# Editing a nanobody against a DUF4363 family protein

An exposed valine sits in the middle of this binding site, a small hydrophobic knob on a helix that also carries glutamates, a glutamine and a serine. It belongs to the target, a DUF4363 family protein from Bacillota, and the binder is a 114-residue nanobody (VHH). Every structure and binding effect described here is computed, and none comes from a measurement.

Target sequence: MKKMAISLLILAVFWGGSLLWQNHVDEHVLSLSGKCQEVLDNIALKESDRAEDAMVEFHRMWKDSTDHWAMMMDHATLAAIEEHFVLAQSYCAAEEFGLAYGELAALLNDLTGIPRLYRLEWKNIL

Starting nanobody: QVQLVESGGGLVQAGGSLRLSCAASGSDEDTYLFGWYRQAPGKQRELVAAISDGLLKVYADSVKGRFTLSRDNAKNTVYLQMNSLKPEDTAVYYCNVLSSKSYWGQGTQVTVSS

Folding the sequences together gives this model.
Amino acid sequence: MKKMAISLLILAVFWGGSLLWQNHVDEHVLSLSGKCQEVLDNIALKESDRAEDAMVEFHRMWKDSTDHWAMMMDHATLAAIEEHFVLAQSYCAAEEFGLAYGELAALLNDLTGIPRLYRLEWKNIL
Amino acid sequence: QVQLVESGGGLVQAGGSLRLSCAASGSDEDTYLFGWYRQAPGKQRELVAAISDGLLKVYADSVKGRFTLSRDNAKNTVYLQMNSLKPEDTAVYYCNVLSSKSYWGQGTQVTVSS
């Protein structure tokens, strides 16, 4: 009985911790995606000053997130997102707004994939 | 406020080399991205190369393998080594830095004669 109760407690702590972590990641990705969408919207409107301000804030949020997530995240995904951001800012500075938009759209797609990479789901436990 | 000073431009024969530098001064802000851009007469300004504070480098396809970008964070300076120059590289080269906002240098002329 004590061995079974200890095993059930360990499983419950693991399960609860995994759910809390998944919610934490989901909330951060949502916030990053929202800021990225703000940049896209301002580029579409050719509001370059507002787009640049949003890009700076996105980059700050991204660095804060990667400082906390570096051990948990796929480094190829991190590098891809950083490259899309560098290109997007560089194209925006050259007033090539179509190219900047394309890079940010790719960045947003990569961001929305992060939760799937690290999510523990019942249907994937087979 | 950030002020940028470009240097190292000039006239060179095709196949020659130049090294551009861009020094950022007057900023107490973190600089996160330096970029080189060029604009030839009658053409739109285009990205040449950029380097992040994480030392990620990107290059335009037309300059890959010929140009090398480097960054000295202690001096807040970036260098563009331009090798195997072609007449098509003739343009005014501008430095851009991103910190709290985008800042531009005055430009330096690069002319490559055939």

Numbering runs sequentially along each chain and follows no antibody scheme. That valine is target V86, and the nanobody initially surrounds it with L33 from CDR1 and L56 and V58 from CDR2. Binder D53 forms a salt bridge with target K63, while CDR3 reaches target E52, V56 and Q89. Framework residues cover the target stretch from S90 to A94.

Each step is compared with the baseline, meaning the best design so far.

## Step 1: L33→H + V58→Q

When L33→H + V58→Q is applied, predicted binding weakens sharply. In the baseline, binder L33 rests against target V86 and Q89, and binder V58 against target V86 and L87. The variant has no reliable pose. Putting polar groups on both sides of a hydrophobic patch is a plausible cause, though the two edits cannot be separated. Neither is kept.

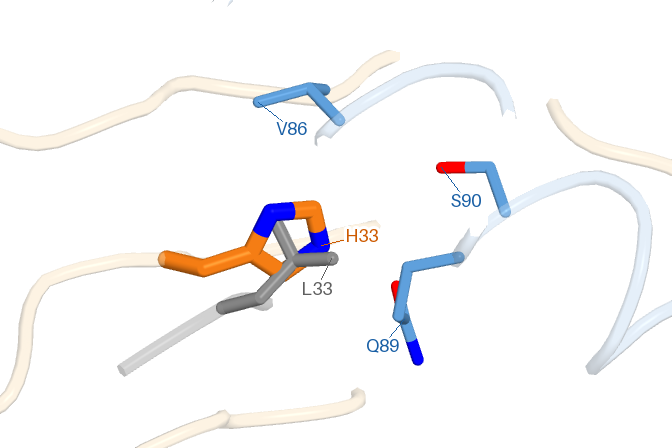
L33→H beside target V86, Q89 and S90, with the old side chain in gray, the new one in orange and target residues in blue. These views use one predicted model apiece and draw its polar contacts as dashes; some don't hold up in repeat predictions, and the text doesn't count them.

## Step 2: D53→L

The D53→L variant is predicted to be a far worse binder than the baseline. Binder D53, in CDR2, pairs with target K63 while sitting close to the like charge of target E82. Leucine removes both the attraction and the repulsion, and the complex can no longer be placed with confidence. The salt bridge seems worth more than the repulsion costs, and D53 stays.

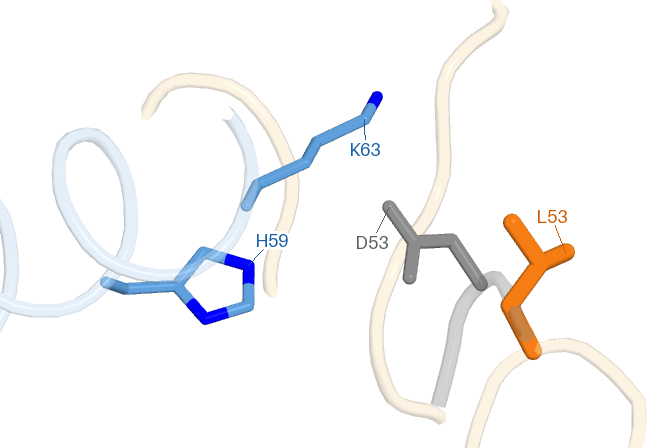
D53→L with target H59 and K63.

## Step 3: A50→Y + S100→R

A50→Y + S100→R is a large loss for computed binding. Binder A50 in CDR2 only grazes target V86 and S90, and S100 in CDR3 only grazes target V56. No dependable pose emerges for the variant. A light contact need not mean spare room, so tyrosine may crowd the helix, but the arginine could also contribute. Both edits are dropped.

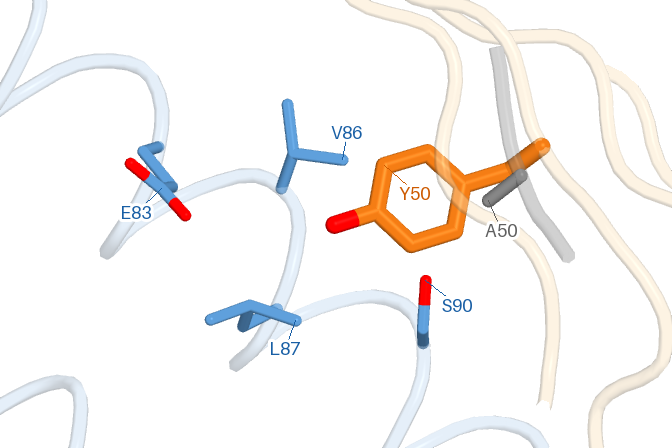
A50→Y with target E83, V86, L87 and S90.

## Step 4: L56→V

With L56→V, the baseline is expected to be outperformed as a binder. Binder L56 in CDR2 lies against target E82, E83 and V86, and the shorter valine keeps the glutamates while giving up V86. Hydrogen bonds appear nearby, from binder S52 to target E82 and from binder D53 to target H59. The smaller side chain may let the loop settle into a better position for its polar contacts. This edit is carried forward into the new baseline.

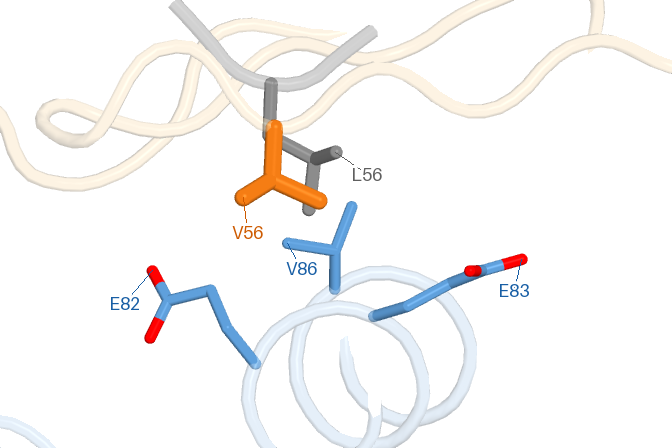
Binder L56→V with target E82, E83 and V86.

## Step 5: S100→Q

Grafting S100→Q onto the baseline leaves its modelled grip about the same. Binder S100 skims target V56, and glutamine skims both that residue and the target's own D53. The extra length apparently finds nothing substantial to hold, and the edit is not adopted.

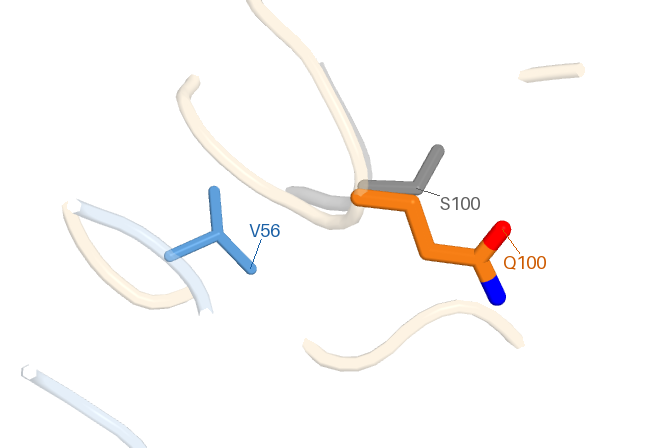
S100→Q with target V56.

## Step 6: L98→V

For L98→V, the prediction is a probable wash. Binder L98 in CDR3 touches target V56 and Q89, whereas valine reaches only Q89. The contact with target V56 therefore looks dispensable, at least while this side chain remains nonpolar. The baseline keeps leucine.

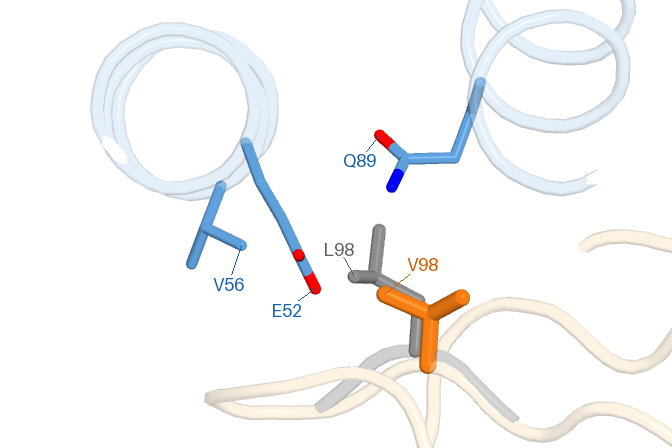
L98→V with target E52, V56 and Q89.

## Step 7: S52→F

Once S52→F is applied, the hold on the target is expected to weaken greatly. Binder S52 in CDR2 makes a hydrogen bond to target E82, which phenylalanine cannot do. Without a trustworthy pose for the variant, the best inference is that the missing hydroxyl, the added bulk or both unsettle the loop. Serine stays.

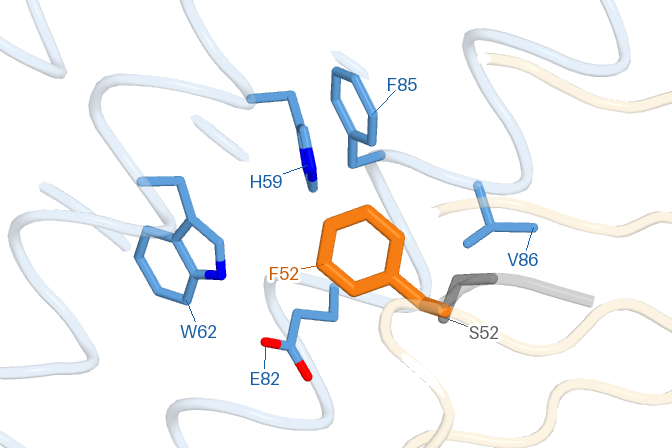
S52→F with target H59, W62, E82, F85 and V86.

## Step 8: D53→P

Against this target, the D53→P variant is computed to be a much poorer binder than the baseline. Binder D53 now has a hydrogen bond to target H59 as well as its salt bridge to K63. Proline offers neither, and the variant yields no convincing complex. It may also distort the backbone, but loss of the carboxylate is the explanation it shares with leucine. The edit is discarded.

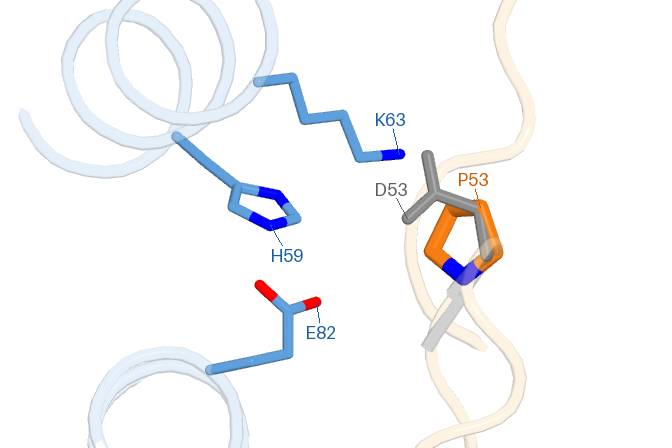
D53→P with target H59, K63 and E82.

## Step 9: Y32→G

Y32→G is predicted to be roughly binding-neutral. Binder Y32 in CDR1 leans on target H59, which glycine hardly reaches. Binder D53 also loses its hydrogen bond to H59 and gains packing against target K63. Neither the ring nor that hydrogen bond appears essential, although the new packing may compensate. The baseline is unchanged.

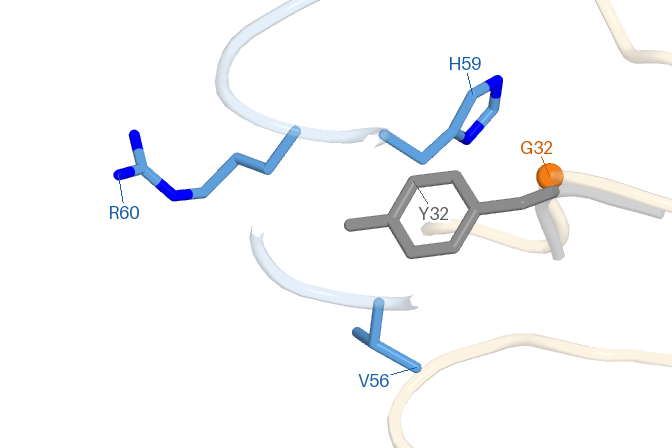
Y32→G with target V56, H59 and R60.

## Step 10: Y32→T + A50→V

If Y32→T + A50→V goes ahead, the baseline is expected to remain by far the better binder. Threonine keeps the contact with target H59, and valine presses on target V86 where alanine only brushed it. Binder L33 gains target F85, while the bond from binder D53 to H59 disappears.

These contacts do not readily explain so large a drop. Since position 32 tolerates glycine, crowding at position 50 is a reasonable suspicion that also fits step 3, but no variant isolates it. Neither edit is kept.

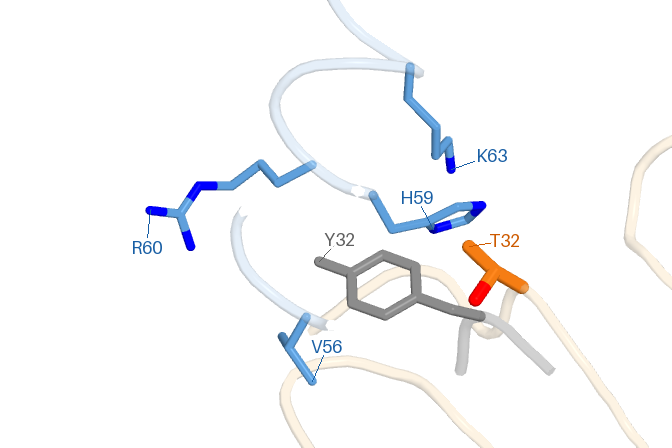
Y32→T with target V56, H59, R60 and K63.

## Step 11: D53→N + V58→M

Grafting D53→N + V58→M onto the baseline greatly loosens its predicted grip. Asparagine resembles binder D53 in shape but lacks the charge that pairs with target K63. Methionine replaces a compact valine fitted against target E83, V86 and L87. The variant's pose is too uncertain to read contacts from. The result agrees with the other D53 replacements, though methionine may share responsibility, and both edits are dropped.

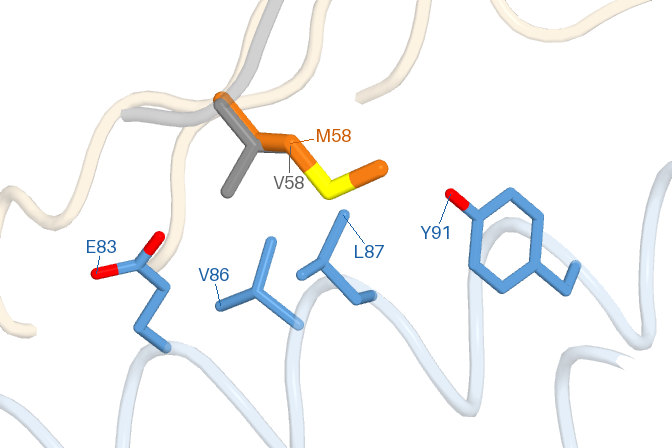
V58→M with target E83, V86, L87 and Y91, shown with the variant laid onto the earlier design's pose.

## Step 12: S52→F + L98→W

For S52→F + L98→W, the prediction is a probable impairment. Binder F52 trades the hydrogen bond to target E82 for packing against H59, F85 and V86. Binder W98 keeps leucine's contacts with target V56 and Q89, adds E52, M55 and F85, and forms a hydrogen bond to E52. Binder D53 loses its bond to target H59 and is no longer close to E82.

The loss is smaller than with S52→F alone, so tryptophan seems to help in that background, perhaps as an extra anchor. That does not show it would help by itself, and the pair is not adopted.

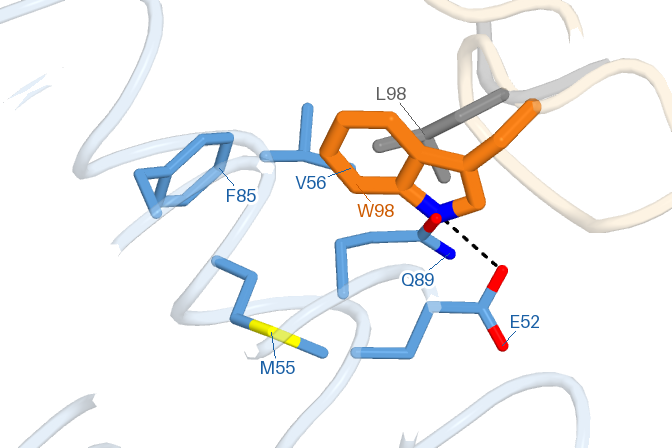
L98→W with target E52, M55, V56, F85 and Q89.

## Step 13: S52→R

When S52→R is applied, modelled binding weakens severely. Arginine might look like a natural partner for target E82, the residue that binder S52 bonds to, yet no credible pose results. Two chemically different large side chains have now done poorly here, which suggests that the position needs something small to meet E82 at close range. Serine stays.

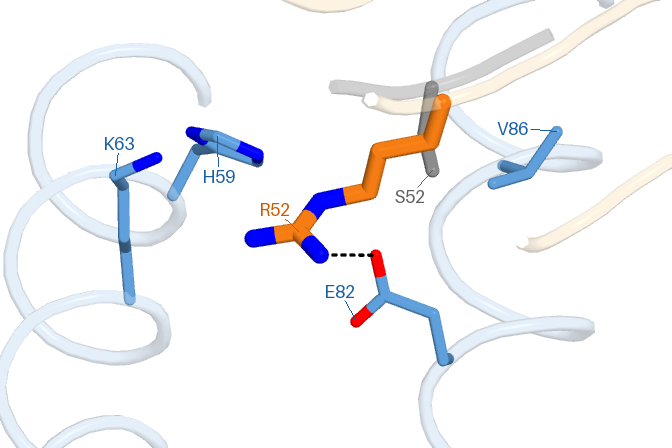
S52→R with target H59, K63, E82 and V86.

## Step 14: Y32→F

The Y32→F variant is predicted to be about as good a binder as the baseline. Phenylalanine preserves the contact with target H59 and adds target V56. Together with the glycine result, this suggests that neither the hydroxyl nor the ring of binder Y32 contributes much. Tyrosine is retained.

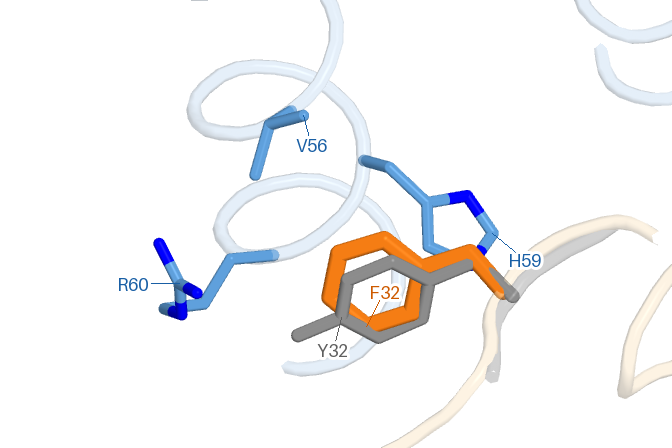
Y32→F with target V56, H59 and R60.

## Step 15: K101→R + S102→A

K101→R + S102→A is essentially neutral for computed binding. At CDR3 position 101, lysine and arginine both make only glancing contact with target E52. Binder residue 102 bonds to the same glutamate through its backbone, which probably explains why alanine can stand in for serine. The pair is not carried forward.

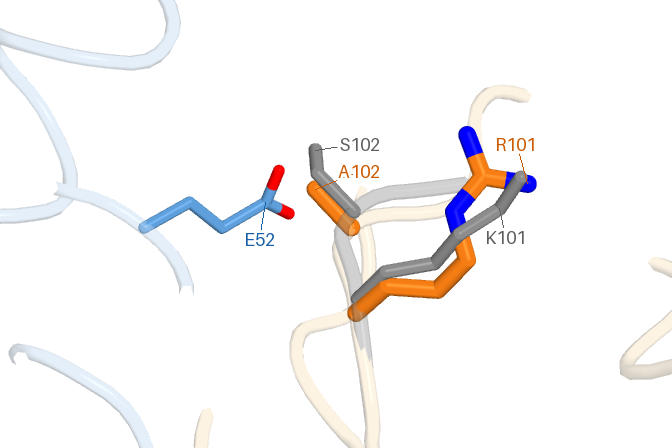
K101→R + S102→A with target E52.

## Step 16: L98→D

If L98→D goes ahead, the baseline is expected to be the better binder. Aspartate stays against target Q89 and gains a hydrogen bond to it, but leaves target V56. The backbone bond from binder S102 to target E52 is lost, as is the bond from binder D53 to target H59.

Valine also gives up target V56 without an evident penalty, so charge is the likelier problem. A carboxylate is costly to strip of water and may repel target E52. Leucine stays.

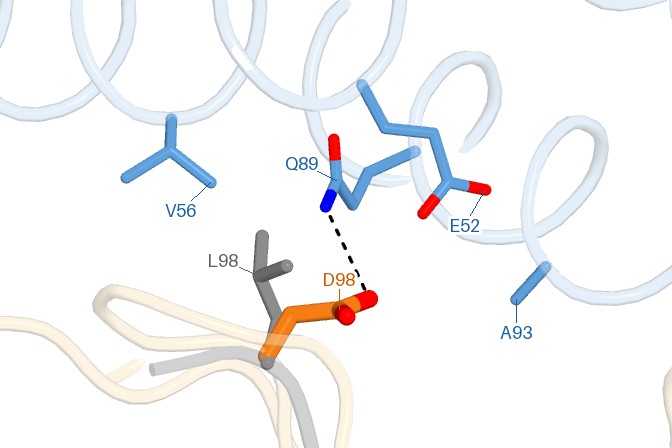
L98→D with target E52, V56, Q89 and A93.

## Step 17: S100→E

Adding S100→E to the baseline leaves its predicted grip much as it is. Like serine, glutamate only brushes target V56. The charge that is unwelcome at binder position 98 is tolerated here, presumably because this side chain stays largely in water. The edit is not adopted.

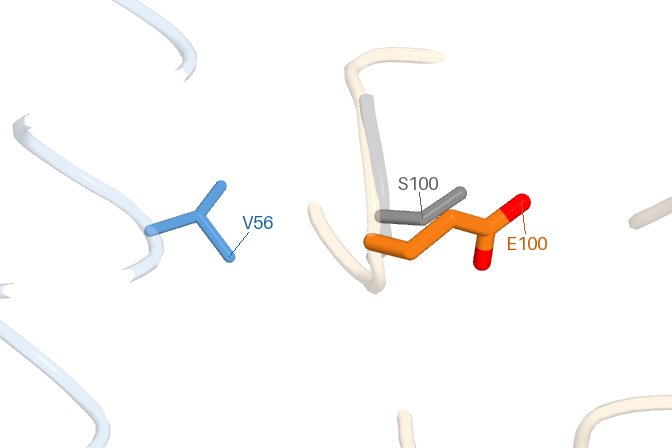
S100→E with target V56.

## Step 18: V58→T + S102→P

For V58→T + S102→P, the prediction is a severe impairment. Binder T58 still meets target V86 and L87 but loses E83, and it brings a hydroxyl to a hydrophobic patch. Binder P102 lies against target E52, but proline has no backbone NH to donate and the hydrogen bond is gone. The bonds from binder Q44 to the target A94 backbone and from binder D53 to target H59 also vanish. Either edit could be responsible, and neither is kept.

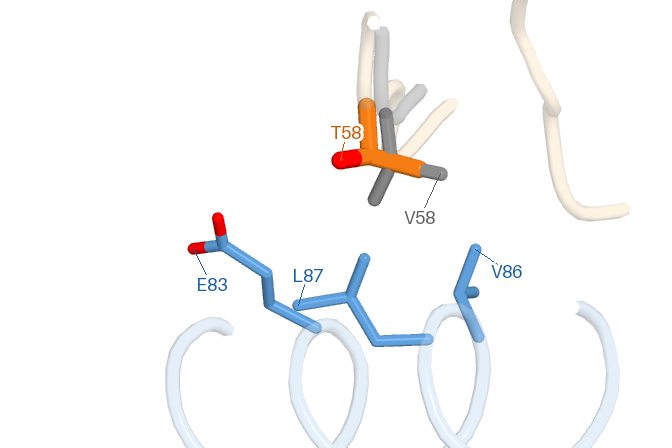
V58→T with target E83, V86 and L87.

## Step 19: L33→I + K101→R

When L33→I + K101→R is applied, the hold on the target is expected to strengthen. Binder I33 keeps leucine's contacts with target V86 and Q89 and adds H59 and F85. Binder R101 stays peripheral, skimming target V56 as well as E52.

Isoleucine branches closer to the backbone, which may suit the space between the target's helices. The contacts and the neutral result of step 15 point toward position 33, but L33→I is never tested alone, so the gain belongs to the pair. Both edits are carried forward.

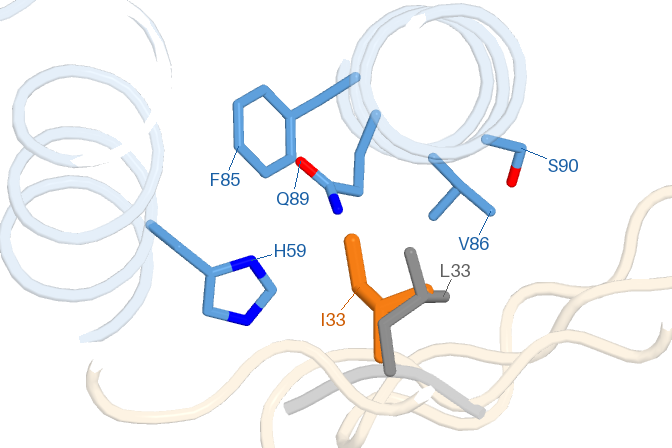
L33→I with target H59, F85, V86, Q89 and S90.

## The resulting design: L33→I + L56→V + K101→R

The best design overall combines the edits from steps 4 and 19. It is predicted to bind far better than the starting nanobody, and its interface is modelled with confidence.

Final sequence: QVQLVESGGGLVQAGGSLRLSCAASGSDEDTYIFGWYRQAPGKQRELVAAISDGLVKVYADSVKGRFTLSRDNAKNTVYLQMNSLKPEDTAVYYCNVLSSRSYWGQGTQVTVSS

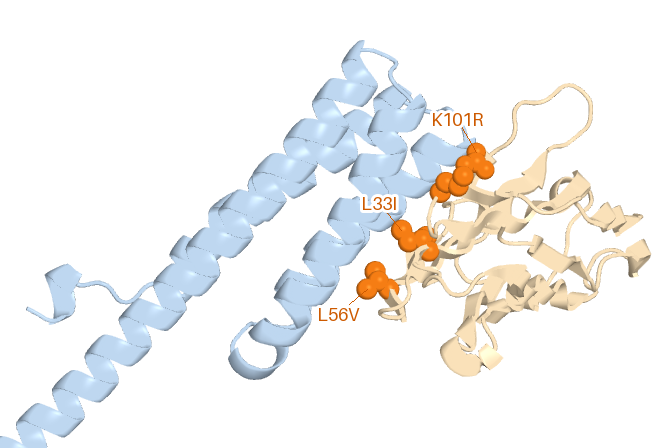
The whole final complex, with the target in pale blue, the binder in pale orange and the side chains that differ from the start as orange spheres.

## What this target wants from a binder

The predictions favor compact hydrophobic side chains on and around the target patch of F85, V86 and L87. In the best design these are binder I33 and V58, with binder V56 alongside against target E82 and E83. Variants with histidine at 33, with glutamine, methionine or threonine at 58, or with valine or tyrosine in place of A50 all fare much worse, although each carries a second edit.

In CDR2, the predictions favor a small hydrogen-bonding residue, S52, facing target E82, and a negative charge, D53, facing target K63. Avoid bulk at the first position and loss of charge at the second.

In CDR3, they favor a nonpolar residue at 98 against target Q89, with leucine or valine preferred to aspartate. Position 102 appears to need its backbone NH for target E52, so serine or alanine is a safer choice than proline. Binder positions 32 and 100 accept quite different side chains with little predicted effect, and 101 accommodates lysine or arginine.

Framework residues Y37, L47 and W104 complete the modelled interface against target S90, A93 and A94. No step edits them, so their preferences remain untested.